# Refining a minibinder against an Rrf2 family regulator

The target is a bacterial Rrf2 family transcriptional regulator.

Target sequence: MPVIFSRAGEYAIRGLIEMARHPEQKNWKIQDLAERTNAPAPYLAKTFQTLVRSQMLNSIKGRGGGFSFAVPSKNISLMDIVNIIDVPRLSRSCALGCPECDNSNECPIHEKWGPIRDMIIHTLSKPLDEFTH

Starting binder sequence: GYIKLIEEIYKLAEELYKKAESGNLEANFALIEVAEFLIYLSENPEKLSEEDIIEDFKEMAKFVEKRLKN

Modelled complex:
């Protein structure tokens, strides 16, 4: 059975896009993002903590606390987010052009899937800001 | 065979790529699922019969189609 991208990852991406859509608000509480995106708050909270550990987001405790971008949203791609959330599979795969795998002859599908891989990489490398309008 | 499957995956990816270029977020998520399918194939090349791979592709394609309707 193929592994399907997690719903938690989808909700996290939708939450980040909502944050990018509203640059006037820099600090976001999980409950507010969950309501805006129709996402379960536990999914967002878990994945956002992962994004904080990877330094894509900042977390601020206390009154007025929440989450904010640590890196400008124009410099964040869907590929960046997927690589953080789905690290053991996506970042290890030669199918998606891992830099260490580009020169390897050990991956039998690397050259056969080239055009498909290029389309996927190109699309997923676009910044979050392309999805805010 | 594999050649026909590669052609079908390419056609699906191309259709999704066109929709994603226009800003369709659901098409971007569908491309991630195609990427996961490619990873699945790369990790299990000798464990799957051609029939199993074709059936798994059809299942993925149905899931992609449902995503684009929402």
């Amino acid at each position: 059975m193929p592994v399907i991208f997690s719903r938690a990852g989808e909700y996290a991406i939708r939450g980040l896009i909502e944050m990018a859509r509203h640059p006037e608000q820099k600090n976001w509480k999980i409950q507010d993002l969950a309501e805006r995106t129709n996402a379960p708050a536990p999914y967002l909270a878990k994945t956002f903590q992962t994004l904080v550990r990877s330094q894509m987001l900042n977390s601020i405790k206390g009154r007025g606390g929440g989450f904010s971008f640590a890196v400008p949203s124009k410099n964040i791609s869907l590929m960046d987010i997927v690589n953080i959330i789905d690290v053991p599979r996506l970042s290890r795969s030669c199918a998606l052009g891992c830099p260490e795998c580009d020169n390897s002859n050990e991956c039998p599908i690397h050259e056969k899937w080239g055009p498909i891989r290029d389309m996927i990489i190109h699309t997923l490398s676009k910044p979050l800001d392309e999805f805010t309008h | 065979g594999y050649i026909k499957l590669i052609e079908e995956i390419y056609k699906l990816a191309e259709e999704l790529y066109k929709k994603a270029e226009s800003g369709n977020l659901e098409a971007n998520f569908a491309l991630i699922e195609v990427a996961e399918f490619l990873i699945y194939l790369s990790e299990n090349p000798e464990k799957l019969s051609e029939e199993d791979i074709i059936e798994d592709f059809k299942e993925m394609a149905k899931f992609v189609e449902k995503r684009l309707k929402n």

All structures and effects on binding described here are computed predictions, not measurements.

## Ser42Met and Arg67Lys

As a result of the binder swaps Ser42Met and Arg67Lys, predicted affinity increases. On helix 2, serine only grazes the target's Ile109, whereas methionine reaches Ile109, His110 and Trp113. Lys67, on helix 3, preserves the salt bridge to the target's Glu10, so the added packing is the likelier cause. This variant becomes the parent sequence.

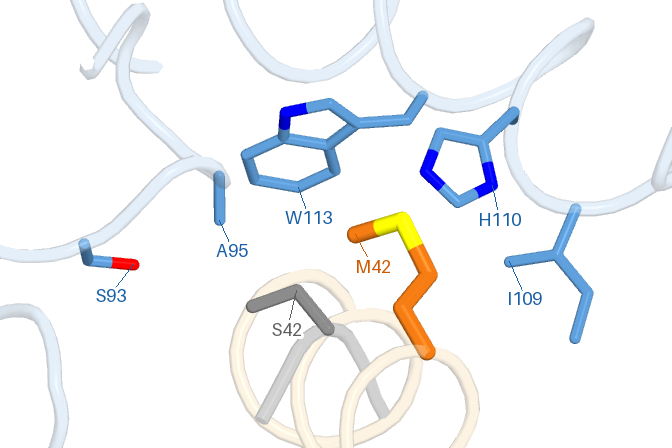
Ser42Met, with the old side chain gray, the new one orange, and target residues including Ile109, His110 and Trp113 blue. In every panel, a dashed line is a polar contact in that particular model; only those that persist from model to model count as bonds in the text.

## Tyr2Thr and Ala35Gly

Variant Tyr2Thr/Ala35Gly, modelled against the target, shows a gain in affinity. Thr2, on helix 1, gives up the target's Ile109, and Gly35, on helix 2, loosens contact with its Trp113 and Ile120. These losses do not explain the gain, though the binder's Asn28 acquires a hydrogen bond to the target's Thr123 backbone. Both swaps carry forward.

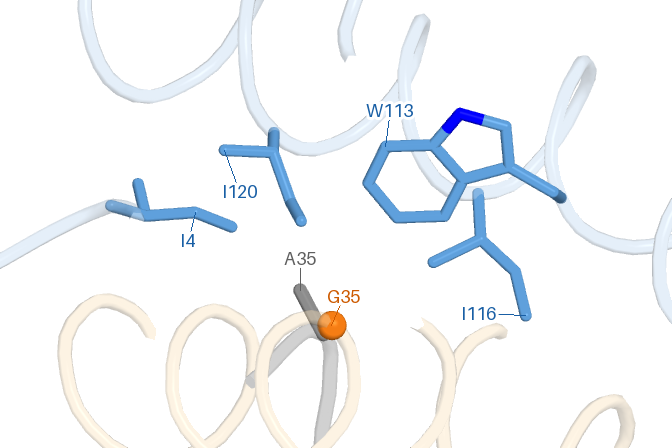
Ala35Gly with the target's Ile4, Trp113, Ile116 and Ile120.

## Gly23Phe and Leu31Tyr

After Gly23Phe and Leu31Tyr, the predicted affinity is far lower, and no reliable binding arrangement emerges. Leu31, on helix 2, normally rests against the target's Met119 and Ile120, where tyrosine may be too bulky. The binder's loop may also need Gly23's flexibility. The parent sequence stays.

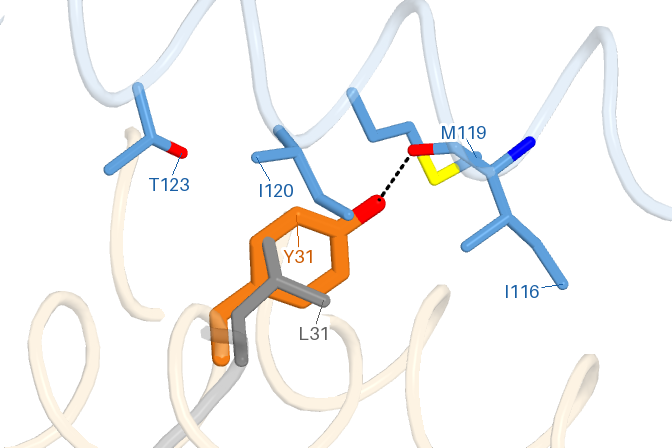
Leu31Tyr with the target's Ile116, Met119, Ile120 and Thr123.

## Ile6Met and Leu25Trp

With Ile6Met and Leu25Trp, expected affinity decreases. Met6, on helix 1, retains isoleucine's partners. Trp25, on helix 2, keeps the target's Phe131 but loses its Ile17, and neighboring binder residues let go of its Thr123. The large ring may shift the fit. Neither swap is kept.

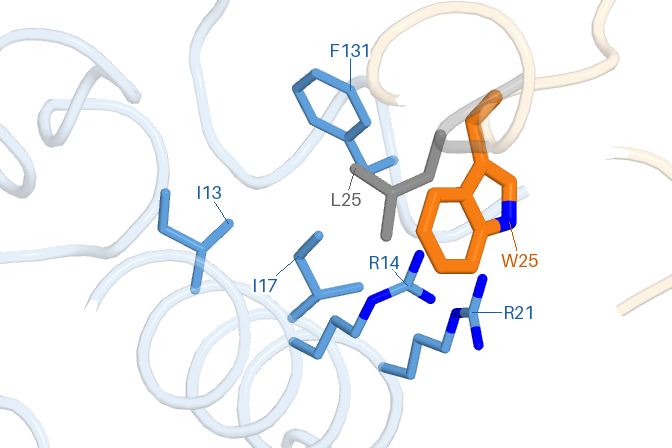
Leu25Trp with the target's Ile13, Ile17 and Phe131.

## Glu14Leu and Phe29Leu

Variant Glu14Leu/Phe29Leu shows a predicted loss in affinity and is dropped. Leu14, on helix 1, gains packing with the target's Met119. On helix 2, however, Phe29 spans the target's Phe5, Glu10, Ile13 and Arg14, while leucine reaches only Glu10. It is probably too short.

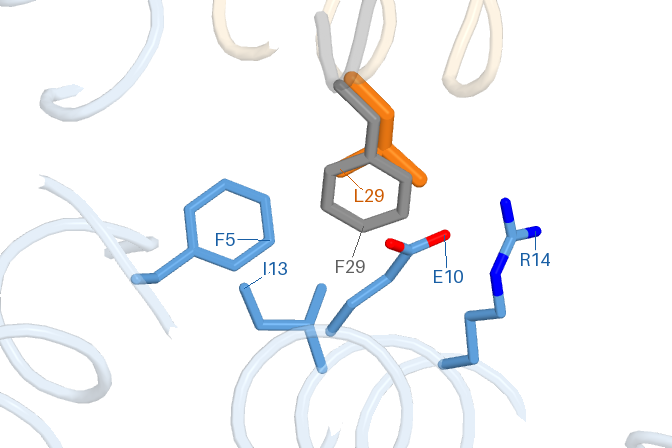
Phe29Leu with the target's Phe5, Glu10, Ile13 and Arg14.

## Ile6Phe and Phe29Ile

After Ile6Phe and Phe29Ile, the computed affinity is far lower. The binder's Phe6 loses the target's Pro108, and Ile29, like leucine, holds only the target's Glu10. Poor reach at position 29 is again a plausible cause. The parent sequence stands.

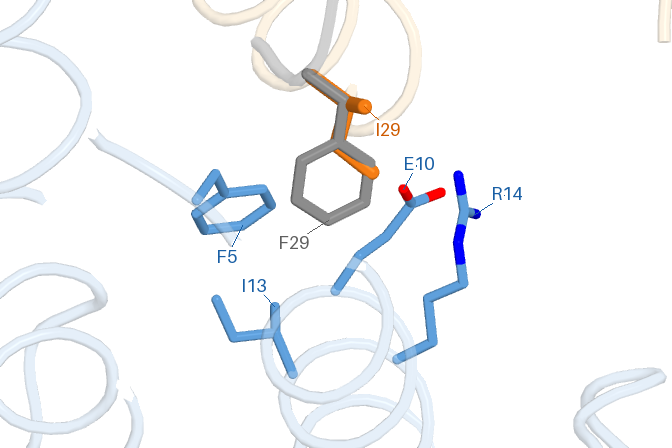
Phe29Ile with the target's Phe5, Glu10, Ile13 and Arg14.

## Glu14Gln, Glu21Lys, Leu25His and Glu43Gln

Following Glu14Gln, Glu21Lys, Leu25His and Glu43Gln, predicted affinity roughly holds. Lys21, on helix 1, forfeits a hydrogen bond to the target's His122 and a salt bridge to its Lys126. His25 trades the target's Ile17 for His133, bonding to its backbone, which may compensate. Both glutamines remain peripheral. Nothing carries forward.

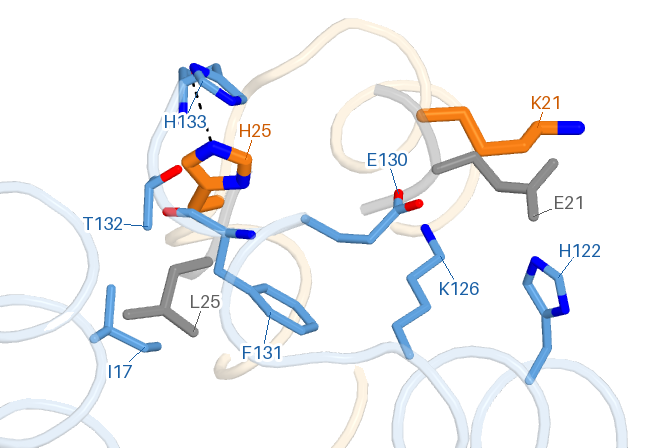
Leu25His and Glu21Lys with the target's Ile17, His122, Lys126, Phe131 and His133.

## Tyr10Phe and Leu38Phe

Variant Tyr10Phe/Leu38Phe brings a modelled gain in affinity. Phe10, on helix 1, retains the target's Lys112, Pro115 and Ile116 but loses Met119. Phe38, on helix 2, adds the target's Ile109 and Lys112 to leucine's Trp113 and Ile116. Nonpolar rings appear to suit this largely hydrophobic patch, and both join the parent sequence.

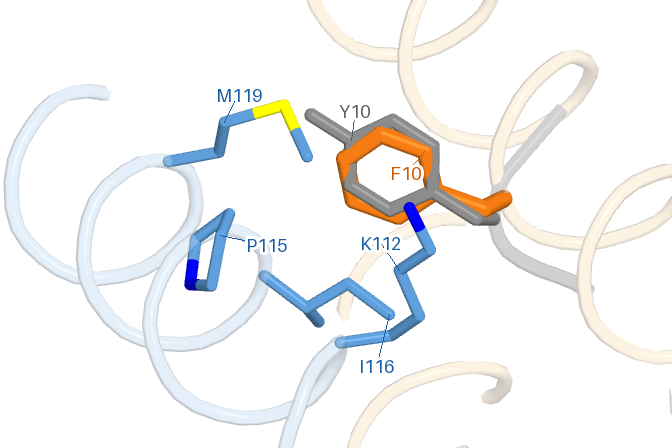
Tyr10Phe with the target's Lys112, Pro115, Ile116 and Met119.

## Glu46Lys and Lys62Arg

After Glu46Lys and Lys62Arg, the expected affinity is lower. Neither binder position, in a loop and helix 3 respectively, touches the target steadily before or after, so direct contacts offer no explanation. The variant is discarded.

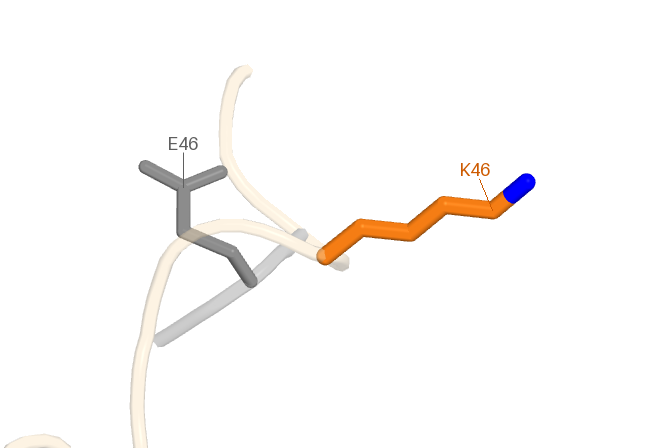
Glu46Lys, with no target residue close enough to draw.

## Asn28Phe and Phe29Met

With Asn28Phe and Phe29Met, predicted affinity roughly holds. On helix 2, Phe28 replaces a hydrogen bond to the target's Thr123 with packing against its Phe5, Leu78, Thr123 and Leu124. Met29 retains phenylalanine's partners, supporting the idea that reach matters there. The parent sequence is unchanged.

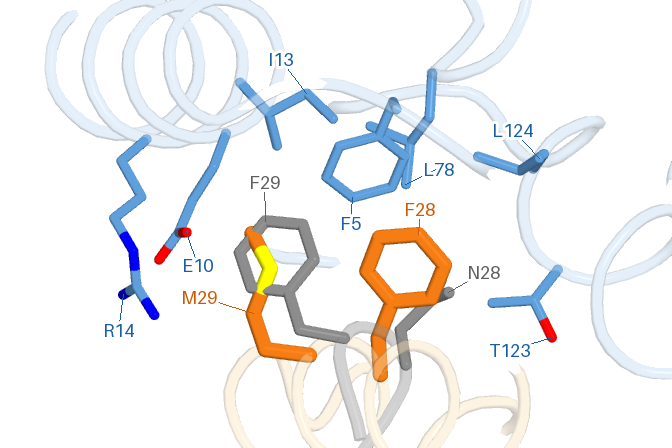
Phe29Met and Asn28Phe with the target's Phe5, Ile13, Arg14, Leu78 and Leu124.

## Glu7Asp, Ala20Glu, Asn28Ser and Leu31Tyr

Variant Glu7Asp/Ala20Glu/Asn28Ser/Leu31Tyr shows a large predicted loss in affinity and is dropped. On helix 1, Asp7 retains a salt bridge to the target's Lys112, and Glu20 forms one with its Lys126. Ser28 loses the hydrogen bond to the target's Thr123. Tyr31 keeps leucine's partners, but its presence in a second steep decline makes it suspect.

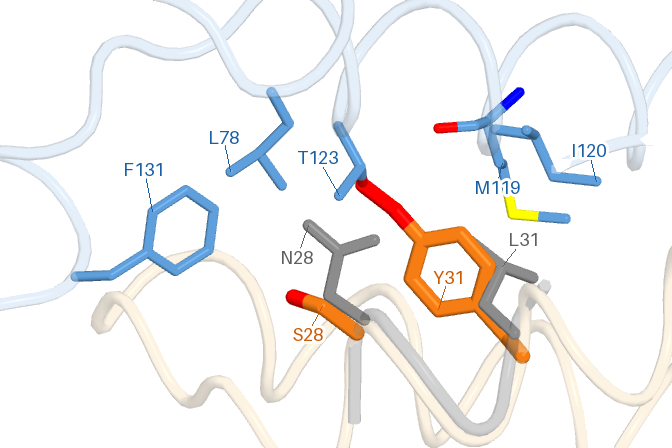
Leu31Tyr and Asn28Ser with the target's Met119, Ile120, Thr123 and Phe131.

## Leu25Ile, Asn28Phe, Tyr40His and Glu46Lys

After Leu25Ile, Asn28Phe, Tyr40His and Glu46Lys, the computed affinity is higher. Ile25 adds the target's Ile13 to Ile17 and Phe131, while Phe28 nestles among its Phe5, Leu78, Ile120, Thr123 and Leu124. His40 and Lys46 make no lasting contact. Fuller hydrophobic packing probably helps, though no swap is isolated. All enter the parent sequence.

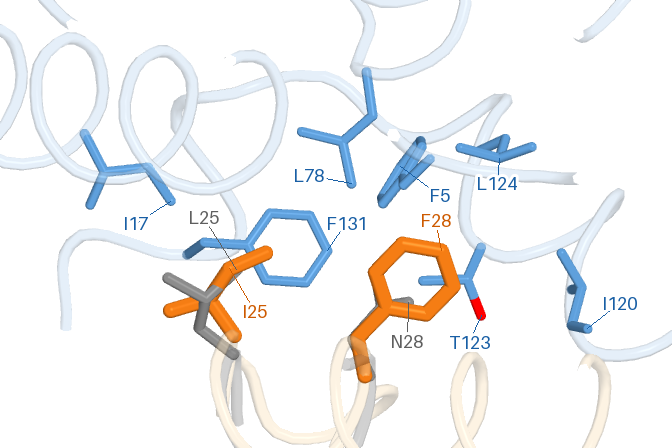
Asn28Phe and Leu25Ile with the target's Phe5, Ile17, Leu78, Leu124 and Phe131.

## Ile3Lys, Ile6Phe, Glu26Arg and Lys67Tyr

Following Ile3Lys, Ile6Phe, Glu26Arg and Lys67Tyr, expected affinity roughly holds. Lys3 leaves the target's Pro108, Phe6 retains only its Ile109, and Arg26 loses the salt bridge to its Arg14. Tyr67 replaces lysine's salt bridge with hydrogen bonds to the target's Arg7 and Glu10, perhaps compensating. None is kept.

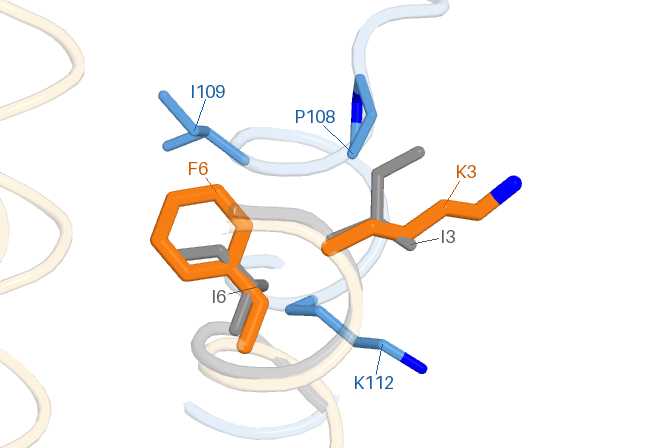
Ile6Phe and Ile3Lys with the target's Pro108, Ile109 and Lys112.

## Glu21Asp and Glu36Arg

Variant Glu21Asp/Glu36Arg shows little change in predicted affinity and is set aside. The shorter Asp21 keeps the target's Lys126 but loses its His122. On helix 2, Arg36 exchanges backbone hydrogen bonds at the target's Val3 and Ile4 for one at Phe5. Its new salt bridge to the target's Glu10 may be offset by repulsion from Arg7.

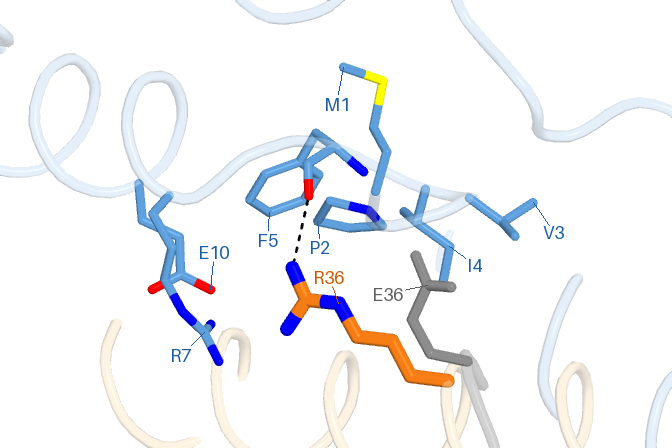
Glu36Arg with the target's Val3, Ile4, Phe5, Arg7 and Glu10.

## Glu21Asp and Asn24Asp

After Glu21Asp and Asn24Asp, the modelled affinity is about the same. Asp21 again loses the hydrogen bond to the target's His122, which seems dispensable. Loop residue 24 only brushes the target's Phe131 either way. The parent sequence stays.

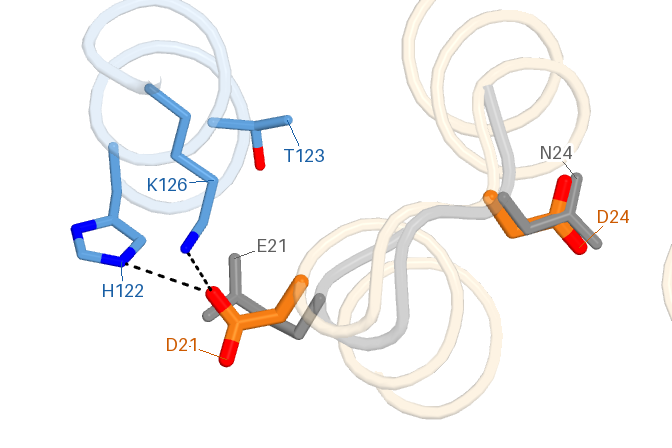
Glu21Asp and Asn24Asp with the target's His122, Thr123 and Lys126.

## Glu7Leu, Phe10Met, Ile25Leu and Met42Arg

With Glu7Leu, Phe10Met, Ile25Leu and Met42Arg, predicted affinity decreases sharply. Position 7 remains marginal, but Met10 loses the target's Pro115 and Met119, and Leu25 loses its Ile13. The charged Arg42 only skims the target's Ile109, His110 and Trp113. Weaker packing at several sites probably adds up, and the variant is dropped.

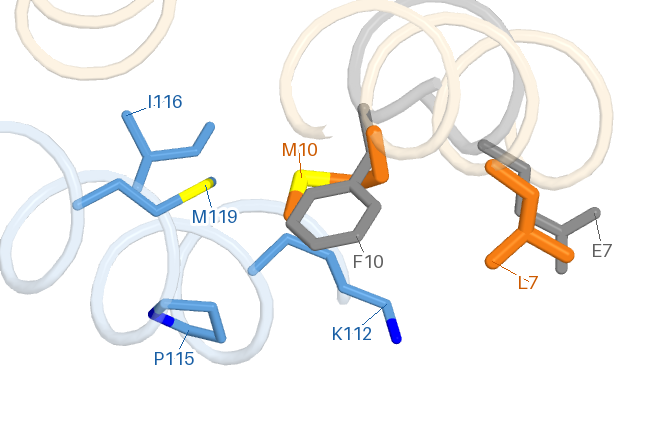
Phe10Met and Glu7Leu with the target's Lys112, Pro115, Ile116 and Met119.

## Leu41Gly and Lys67Gly

Variant Leu41Gly/Lys67Gly shows a computed loss in affinity. Gly41, on helix 2, nearly abandons the target's Ile109, and Gly67 loses the salt bridge to its Glu10 without replacement. Glycine may also destabilize these helices. Neither swap carries forward.

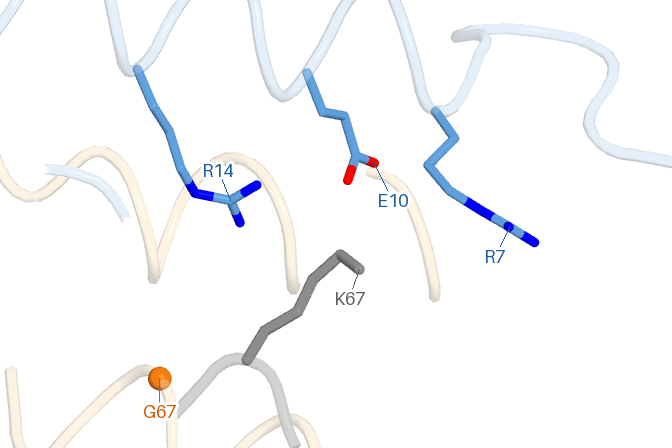
Lys67Gly with the target's Arg7, Glu10 and Arg14.

## Ile6Leu and Glu26Gln

After Ile6Leu and Glu26Gln, the expected affinity is about the same. Leu6 keeps the target's Pro108 but loses Ile109 and Lys112, while neutral Gln26 gives up the salt bridge to its Arg14. These contacts appear expendable. The parent sequence stands.

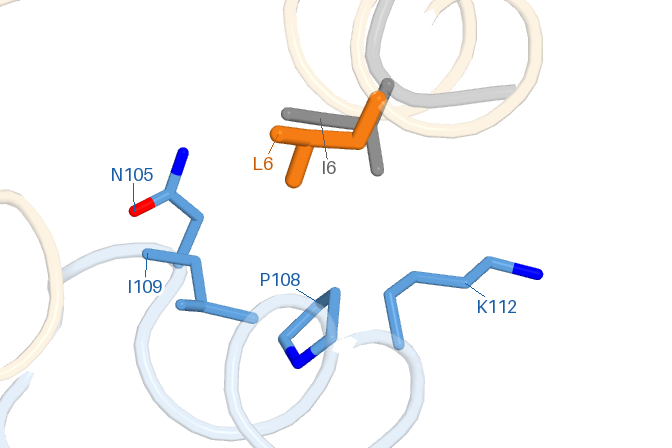
Ile6Leu with the target's Pro108, Ile109 and Lys112.

## Glu21Ile and Ile39Met

As a result of Glu21Ile and Ile39Met, predicted affinity hardly moves. Ile21 replaces polar bonds with packing against the target's Lys126. Met39, on helix 2, retains the target's Ile4 and Trp113 but loses Val3 and Ala95, apparently at little cost. Neither is adopted.

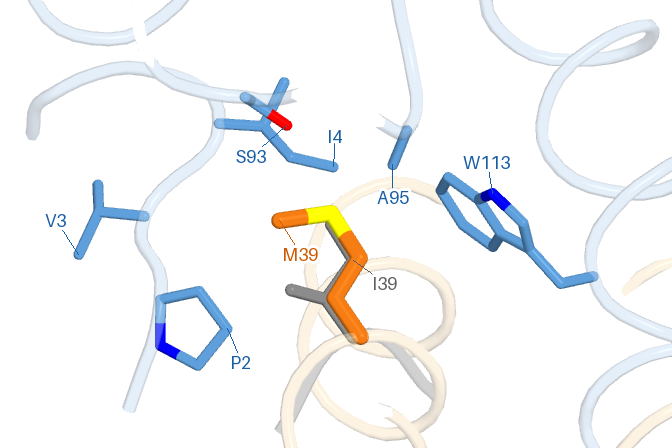
Ile39Met with the target's Val3, Ile4, Ala95 and Trp113.

## The resulting design

The best design combines Tyr2Thr, Tyr10Phe, Leu25Ile, Asn28Phe, Ala35Gly, Leu38Phe, Tyr40His, Ser42Met, Glu46Lys and Arg67Lys. It is predicted to bind far better than the starting binder, with a confidently modelled interface.

Final binder sequence: GTIKLIEEIFKLAEELYKKAESGNIEAFFALIEVGEFFIHLMENPKKLSEEDIIEDFKEMAKFVEKKLKN

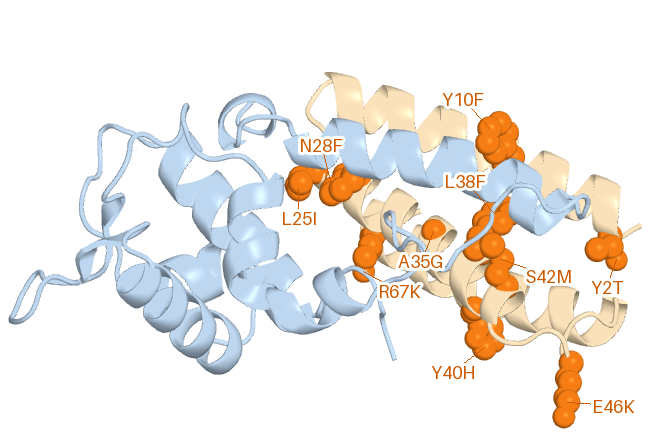
The final complex, with the target pale blue, the binder pale orange, and side chains that differ from the start as orange spheres.

## What this target wants from a binder

The predictions favor hydrophobic packing, chiefly from the binder's helix 2, although the combined swaps leave individual contributions uncertain. The binder's Phe10, Phe38 and Met42 cover the target from Ile109 to Met119, supported by Leu41. Its Ile25 and Phe28 engage the target's Ile17, Leu78, Leu124 and Phe131. Binder position 29 appears to need the reach of phenylalanine or methionine, while leucine suits position 31, against the target's Met119 and Ile120.

The binder's polar contacts look more negotiable: positions 21, 26 and 36 tolerate even charge reversal in the combinations tried, and position 67 accepts lysine or tyrosine.

The predictions argue against tyrosine at binder position 31, leucine or isoleucine at 29, tryptophan at 25, arginine at 42, and paired glycines at 41 and 67.